# Fitting a helical minibinder to ArsD

How do you grip a surface where greasy side chains sit right beside amides, hydroxyls and exposed backbone? Covering the first can pay well, but burying the others without hydrogen-bond partners carries a cost. That is the problem a 94-residue minibinder faces on ArsD, the arsenical resistance operon trans-acting repressor, here from the Terrabacteria group.

Target: MKKMIIYEPAMCCSTGLCGVGVDPELLRISTVLASLKKNGIEVERYNLTNAPHEFIKNVEVNQLISKGVDVLPVIVLDGKVVITKRYPTNDEFISMLNVPRSYLGEKPQPAAKDKVTPKNSGGYGCSGGKCC

Starting binder: GPSVDELLDEFEKIQEKYSPEIAKLFRDFRKEYRERIERNPKLRRMMRRFLRKRLKFLREMVRKAKKGSEKDAKEIAQLGRITLQEMREMIRKN

Predicted starting complex, target first:
């Protein structure tokens, strides 16, 4: 079983270090990891703000961040650094973890939606709903 | 609760015991950015919250450190170095 660990830069929710709005890349990652977990695949995440000791304990990660924290995120697969400065693409999750595409929540179905047919008049948005 | 300057002072004093080099970097940071941080309420609040969390980790590392351990001292110094990098990023973005 492949073990992936994602070492992430500081997140805005826990420290107040927020950029403008929600980062679409972080939304994609959260969605993918939630889908993987639903399918029995757990990917560990360490955030530099909340778990700095994990960054220091890992020799390769510690050496990388000594050059600058802008090397984050750093992706470790089976104890080896495989990606720096970005998150994996969905294809990379598939190949690195050896999982079917369906585990990511991507569906091979036609564009038919599972959207409820009634037109909603509510002004409810999803902004800020799933921060960190 | 403690101010940003008080939190930085505690950080510096702890680092002096493990890395005088890092402690000096904290002193330089404080001298350079004290007024900037105090005059920017958003930055001040963010920095205070960040430092409160980081000091909890630092205090725990110190509590667990073995007397005379060079490895533990290097890890404590590294936390200080990382913290300085992160604070500089916060200032740059604000």
């Amino acid at each position: 079983m492949k073990k992936m660990i994602i070492y992430e830069p500081a997140m805005c929710c826990s420290t107040g270090l927020c950029g403008v709005g929600v980062d679409p890349e972080l939304l994609r990652i959260s969605t993918v990891l939630a889908s993987l977990k639903k399918n029995g695949i757990e990917v560990e995440r360490y955030n530099l703000t909340n778990a700095p000791h994990e960054f220091i304990k890992n020799v390769e990660v510690n050496q990388l961040i000594s050059k600058g924290v802008d090397v984050l995120p750093v992706i470790v697969l089976d104890g080896k650094v495989v990606i720096t400065k970005r998150y994996p693409t969905n294809d990379e999750f598939i190949s690195m973890l050896n999982v079917p595409r369906s585990y990511l929540g991507e569906k091979p179905q036609p564009a038919a939606k599972d959207k409820v047919t009634p037109k909603n008049s509510g002004g409810y948005g999803c902004s800020g709903g799933k921060c960190c | 609760g403690p101010s940003v300057d008080e939190l930085l002072d505690e950080f510096e004093k702890i680092q002096e015991k493990y890395s005088p080099e890092i402690a000096k970097l904290f002193r330089d940071f404080r001298k350079e950015y004290r007024e900037r941080i105090e005059r920017n309420p958003k930055l001040r609040r963010m920095m205070r919250r960040f430092l409160r969390k980081r000091l909890k980790f630092l205090r725990e590392m110190v509590r667990k450190a073995k007397k005379g351990s060079e490895k533990d001292a290097k890890e404590i110094a590294q936390l200080g170095r990382i913290t300085l990098q992160e604070m500089r990023e916060m200032i740059r973005k604000n």

Nothing is measured in a lab: structures are computed, and each effect is called from a model's assessment of the interface.

The binder starts with helices 3 and 4 against ArsD. Every mutation is in the binder, and each round is compared with the baseline, meaning the best design so far.

## 1. Arg49→Ser

On this prediction, Arg49→Ser would make binding no different. The helix 3 arginine only grazes target Gly16, so little seems lost when serine finds no steady partner. The baseline stays.

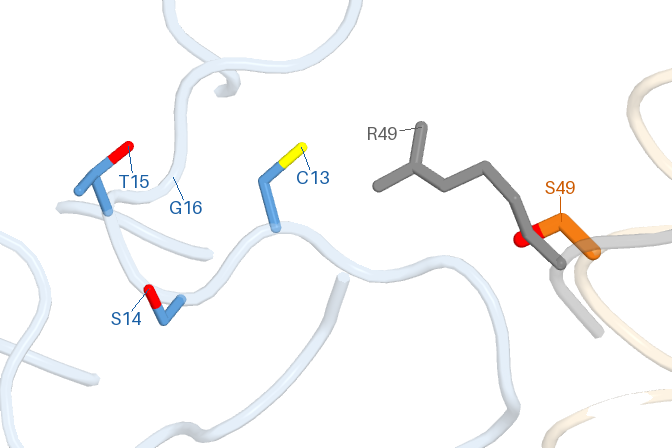
Arg49→Ser near target Cys13 to Gly16, with the old side chain gray, the new one orange and target residues blue. Only one of the repeated predictions is pictured each time, with dashes for its possible hydrogen bonds; a bond that most other predictions lack is treated as absent in the text.

## 2. Ile82→Pro

The Ile82→Pro variant is predicted to bind far more weakly. Isoleucine nestles among target Leu48, Ile56 and Ile65, whereas the proline variant cannot be placed reliably. Proline probably both removes hydrophobic contact and disrupts helix 4, so isoleucine stays.

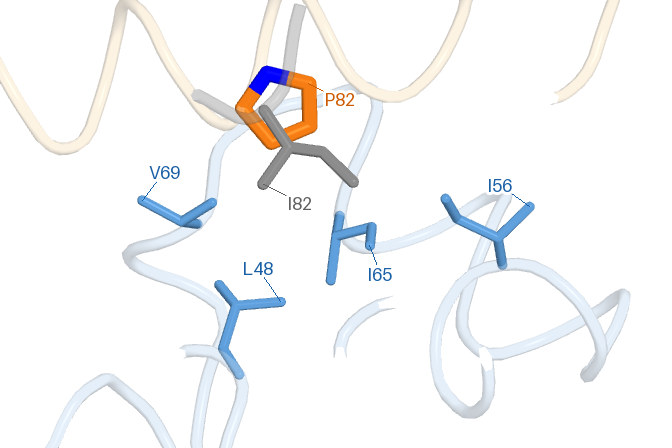
Ile82→Pro laid onto the earlier pose, beside target Leu48, Ile56 and Ile65.

## 3. Gln78→Asn

In silico, affinity declines sharply with Gln78→Asn, which is dropped. From helix 4, glutamine hydrogen-bonds to target Asn62 and Ser66. Asparagine, one methylene shorter, makes neither bond, probably for lack of reach. The binder shifts, and its Gln85 lets go of target Val69.

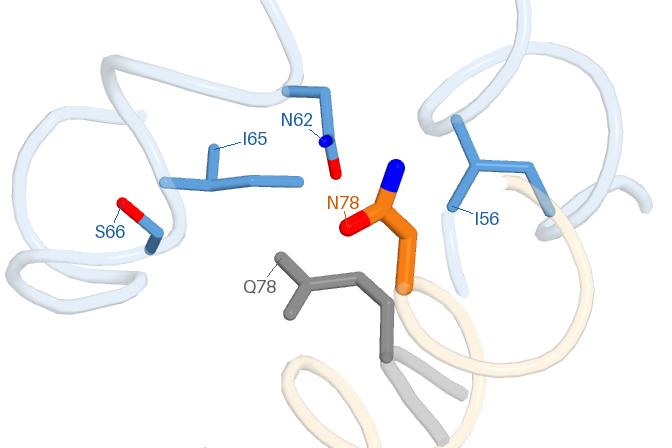
Gln78→Asn beside target Ile56, Asn62 and Ser66.

## 4. Phe57→Ile

Modeled next is Phe57→Ile, which appears to leave binding unaffected and is not kept. This helix 3 position loses target Asn50 but still rests against target Pro52, suggesting that an aromatic ring is optional.

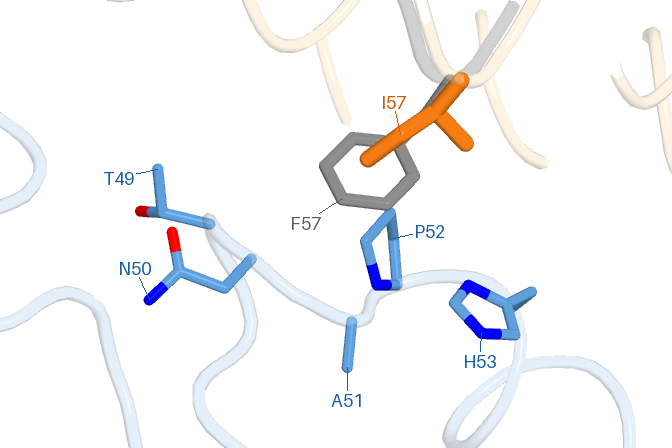
Phe57→Ile beside target Asn50 and Pro52.

## 5. Leu79→Phe

For Leu79→Phe, the computed verdict is strongly destabilizing for binding. The helix 4 leucine lies against target Pro52 and Ile56, and with phenylalanine no trustworthy arrangement emerges. The rigid ring may be too bulky here. Leucine stays.

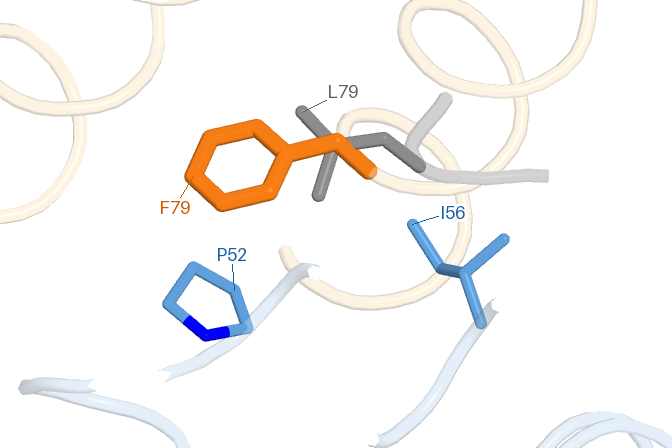
Leu79→Phe beside target Pro52 and Ile56.

## 6. Arg54→Ser, Phe57→Met, Leu79→Met, Glu86→Gln

Together, Arg54→Ser, Phe57→Met, Leu79→Met and Glu86→Gln greatly reduce predicted affinity and are discarded. Binder Ser54 gives up arginine's hydrogen bond to the target Leu48 backbone, both methionines touch only target Pro52, and binder residue 86 trades target Leu48 for Ala10. The whole pose moves, and no single mutation can be blamed.

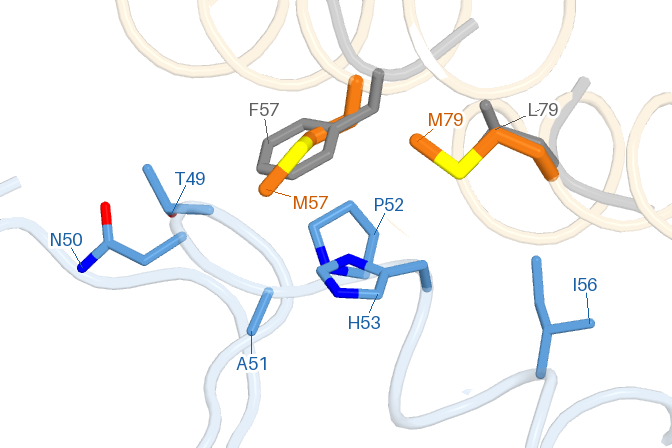
Phe57→Met and Leu79→Met near target Asn50, Pro52 and Ile56.

## 7. Gln78→Ile

By this prediction, Gln78→Ile would make binding much weaker. Isoleucine touches target Ile56 and Asn62, but its side chain cannot hydrogen-bond to Asn62 or Ser66. Nonpolar contact seems a poor substitute, and glutamine stays.

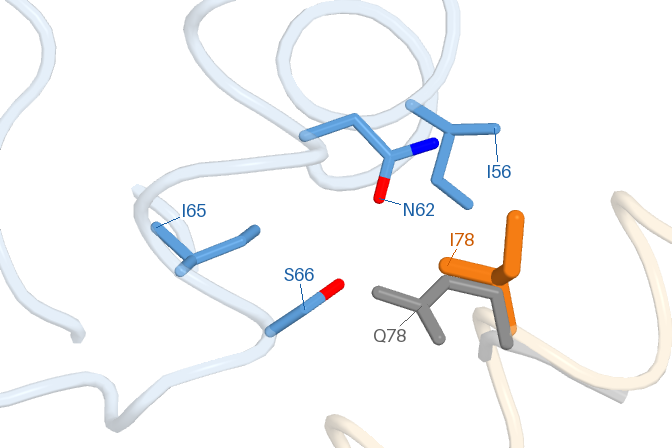
Gln78→Ile beside target Ile56, Asn62 and Ser66.

## 8. Glu86→Val

Against the baseline, the Glu86→Val variant is predicted to bind tighter. Valine keeps this helix 4 position against target Leu48 and adds target Ala10. A likely benefit is that a carboxylate, which is costly to take out of water, no longer sits beside nonpolar groups. Val86 enters the baseline.

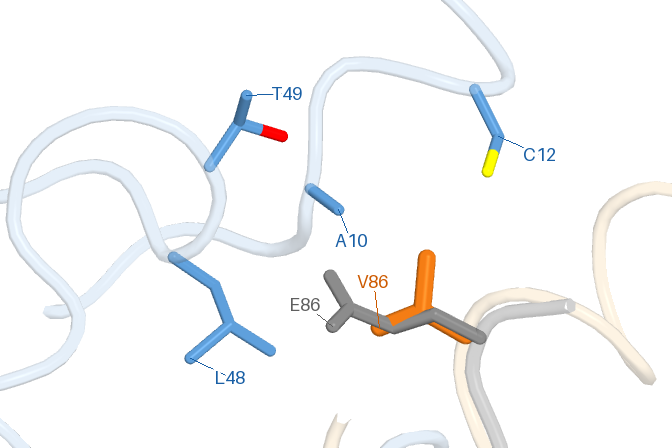
Glu86→Val beside target Ala10 and Leu48.

## 9. Phe57→Leu, Gln78→Phe, Val86→Thr, Lys93→Trp

With Phe57→Leu, Gln78→Phe, Val86→Thr and Lys93→Trp, computed affinity falls far below the baseline, which stands. Binder Phe78 touches target Phe55, Ile56, Asn62 and Ile65 but forfeits glutamine's hydrogen bonds. In the shifted pose, binder Ile82 leaves target Ile56 and Ile65 for Pro52. Earlier rounds make position 78 a suspect, though this one cannot isolate it.

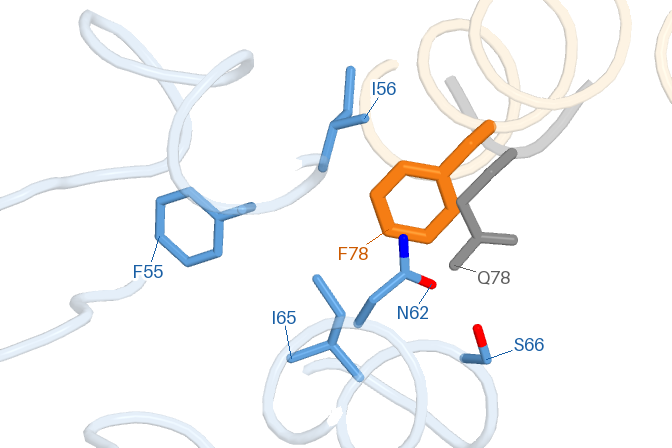
Gln78→Phe among target Phe55, Ile56, Asn62 and Ile65.

## 10. Arg34→Lys

As modeled, Arg34→Lys appears to leave binding unchanged and is not retained. Both side chains are positive, and neither makes lasting contact with ArsD from helix 2.

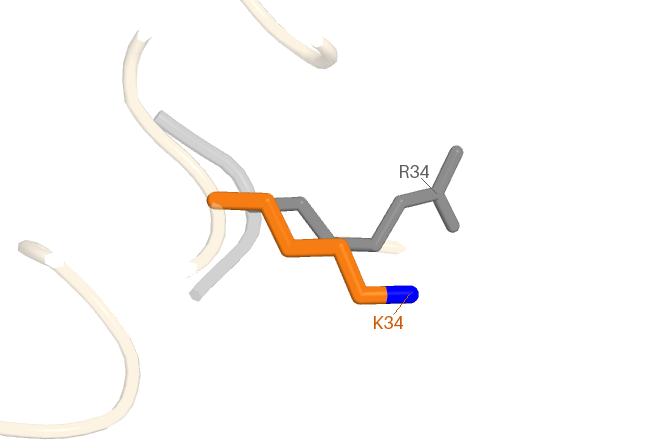
Arg34→Lys, with no target residue close enough to draw.

## 11. Gln85→Met

The predicted verdict on Gln85→Met is neutral, so the baseline holds. The helix 4 glutamine hydrogen-bonds to the backbone of target Ile65 and Val69, while methionine simply leans on target Ser66 and Val69. Either those bonds contribute little or the new packing compensates.

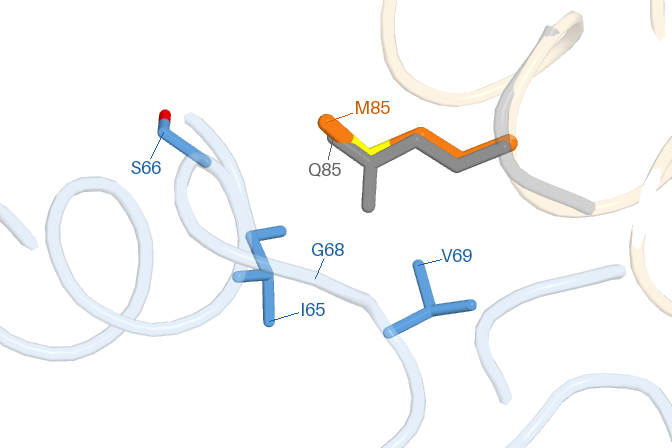
Gln85→Met beside target Ile65, Ser66 and Val69.

## 12. Gln78→Ser

In the modeled complex, Gln78→Ser reduces affinity and is rejected. Serine keeps the hydrogen bond to target Asn62 but loses the one to target Ser66. Preserving part of the polar pairing may explain why it suffers less than asparagine or isoleucine.

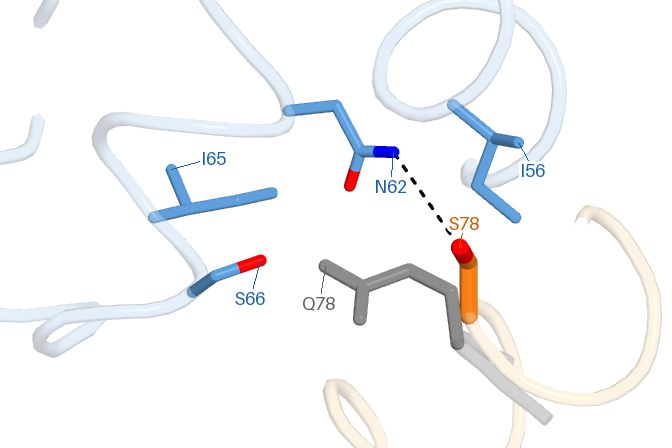
Gln78→Ser beside target Ile56, Asn62 and Ser66.

## 13. Arg54→Phe

On this prediction, Arg54→Phe would make binding stronger. The helix 3 arginine's hydrogen bond to the target Leu48 backbone gives way to a ring lying across target Leu48, Thr49 and Pro52. Covering that patch apparently outweighs both the lost bond and binder Leu79's lost contact with target Ile56. Phe54 joins the baseline.

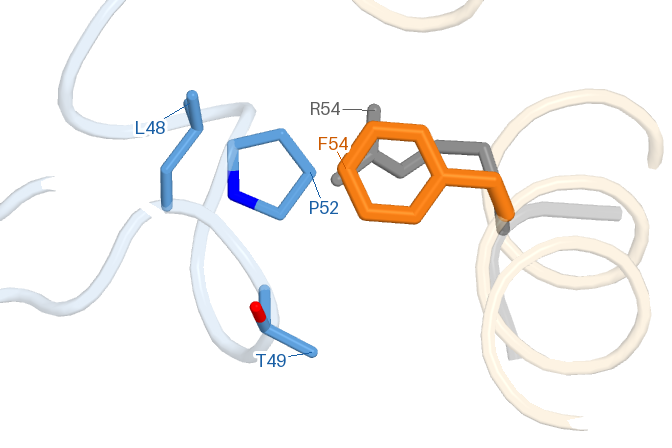
Arg54→Phe beside target Leu48, Thr49 and Pro52.

## 14. Phe50→Trp, Phe57→Leu, Glu75→Asp, Leu79→Met

The variant with Phe50→Trp, Phe57→Leu, Glu75→Asp and Leu79→Met is predicted to bind far more weakly and is dropped. Binder Trp50 reaches target Thr49, Asn50 and Gly129, and binder Asp75 hydrogen-bonds to target Asn62. However, the pose moves, binder Lys53 loses its bond to target Asn50, and binder Gln78 comes off target Ile56. The new contacts may cost more useful ones, but individual effects are unresolved.

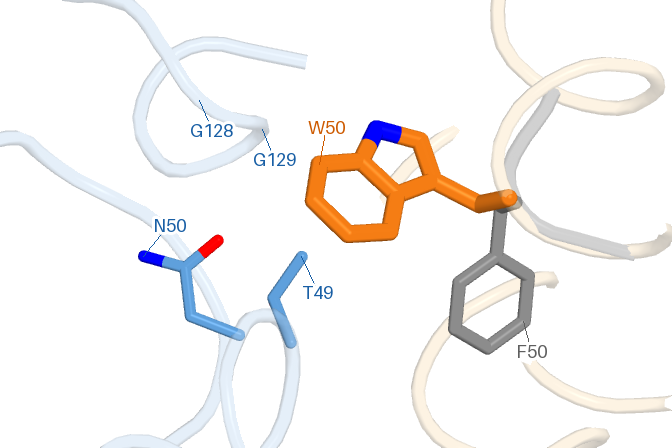
Phe50→Trp near target Thr49, Asn50 and Gly129, with the old binder laid onto the new pose.

## 15. Leu79→Met

In silico, the affinity of the Leu79→Met variant is on par with the baseline, which stays. Both side chains touch target Pro52. Flexible methionine presumably fits where phenylalanine does not, and alone it seems unlikely to explain rounds 6 and 14.

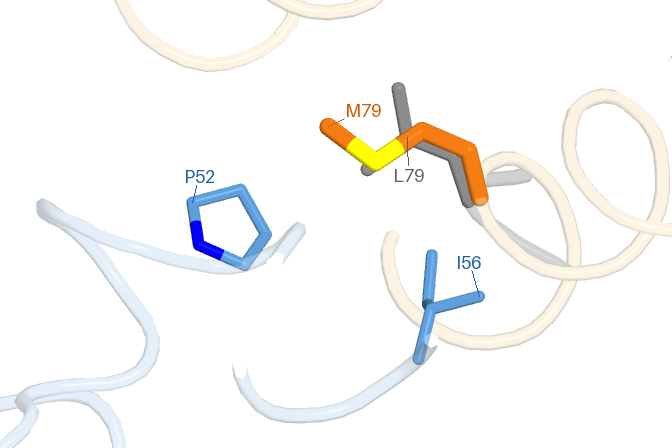
Leu79→Met beside target Pro52 and Ile56.

## 16. Phe57→Met

Modeled alone, Phe57→Met appears to impair binding and is set aside. Methionine keeps target Pro52 but loses Asn50, and binder Gln85 loses its bond to the target Val69 backbone. Isoleucine gives up the same Asn50 contact without penalty on an earlier baseline, and Gln85's bonds seem dispensable, so the contacts do not readily explain this result.

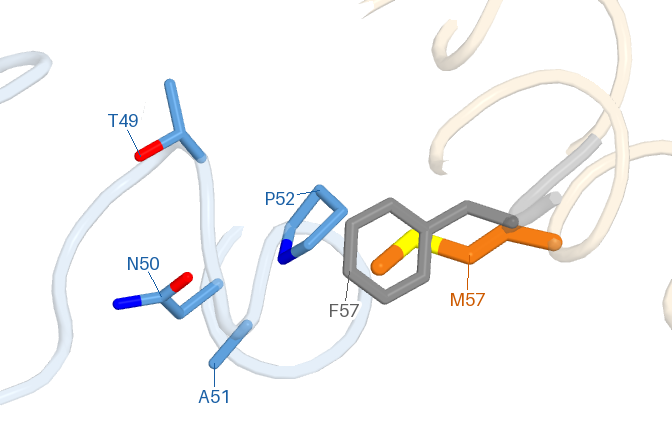
Phe57→Met beside target Asn50 and Pro52.

## 17. Lys42→Glu, Arg49→Tyr, Glu89→Asp, Met90→Tyr

For Lys42→Glu, Arg49→Tyr, Glu89→Asp and Met90→Tyr together, the computed verdict is stabilizing for binding, and all four enter the baseline. The pose shifts, with binder Tyr49 settling against target Thr49 and binder Asp89 against target Val69, whereas their predecessors only brush ArsD. Binder Glu42 and Tyr90 have no steady partners. Firmer contact at the edges may help, but credit belongs to the set.

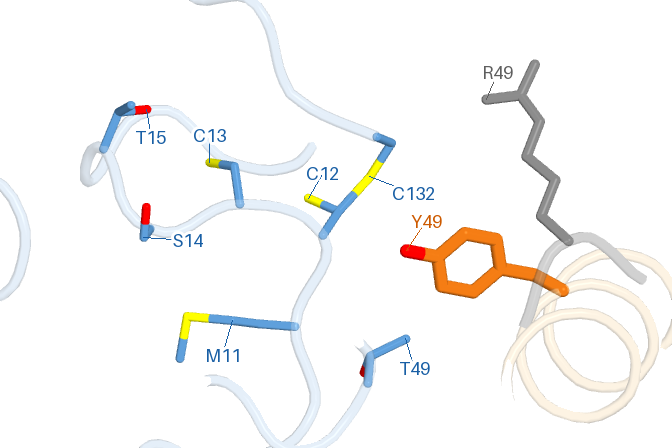
Arg49→Tyr near target Met11 to Thr15 and Thr49.

## 18. Gln85→Ile

In the predicted complex, Gln85→Ile is affinity-neutral and is not adopted. Hydrogen bonds to the backbone of target Ile65, Ser66 and Val69 give way to packing against target Ser66, Gly68 and Val69. Binder Arg92 also gains a salt bridge to target Asp70, and binder Tyr49 reaches target Cys12, with no net benefit.

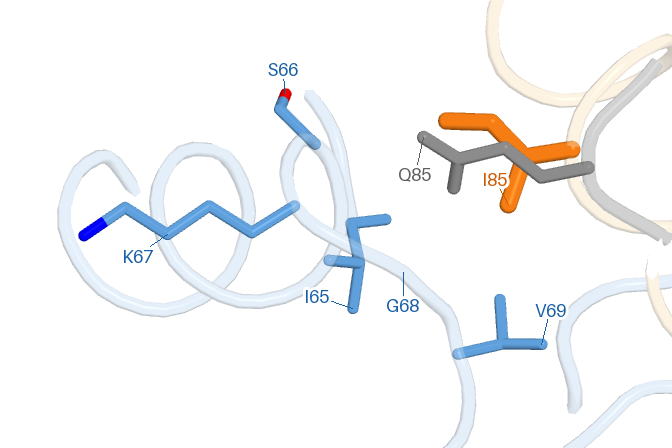
Gln85→Ile beside target Ile65 to Val69.

## 19. Val86→Gln

By this prediction, Val86→Gln would make binding no different, so valine stays. Both residues touch target Ala10. Since polar but uncharged glutamine does as well, the gain in round 8 may owe more to removing charge than to valine itself, although the baseline has since changed.

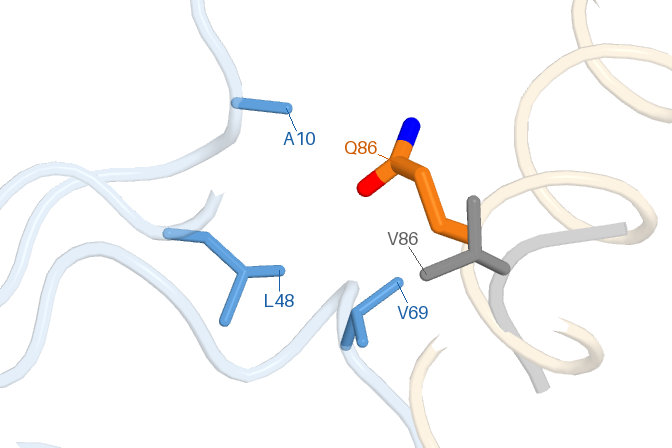
Val86→Gln near target Ala10, Leu48 and Val69.

## The resulting design and what ArsD wants

The best design comes from round 17 and is predicted to bind far better than the start, with a confidently modeled interface. It carries Lys42→Glu, Arg49→Tyr, Arg54→Phe, Glu86→Val, Glu89→Asp and Met90→Tyr.

Final binder: GPSVDELLDEFEKIQEKYSPEIAKLFRDFRKEYRERIERNPELRRMMRYFLRKFLKFLREMVRKAKKGSEKDAKEIAQLGRITLQVMRDYIRKN

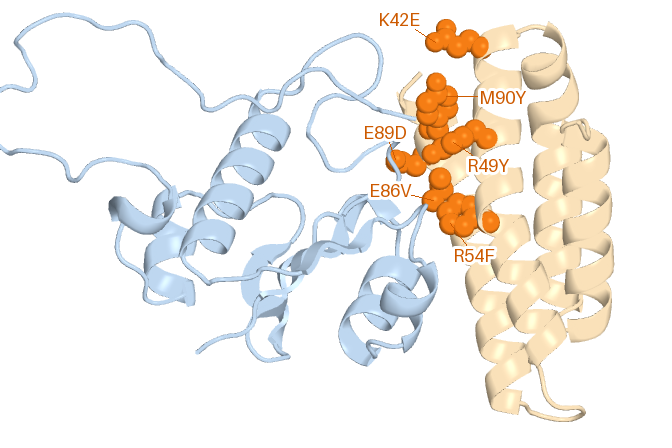
The final complex, with ArsD pale blue, the binder pale orange and side chains that differ from the start as orange spheres.

The predictions favor a hydrophobic center with a precise polar anchor beside it. In the center, binder Ile82 meets target Leu48, Ile56 and Ile65, while binder Phe54, Phe57 and Leu79 gather around target Pro52. The anchor is binder Gln78, which hydrogen-bonds to target Asn62 and Ser66 and outperforms every replacement tried.

On the binder, they favor phenylalanine over arginine at 54, phenylalanine or isoleucine at 57, leucine or methionine at 79, and an uncharged residue at 86. Position 85 accepts glutamine, methionine or isoleucine, while Tyr49 and Asp89 are supported only as part of their set. They argue against proline at 82, a bulky ring at 79, methionine at 57, and shortening or removing the amide side chain at 78.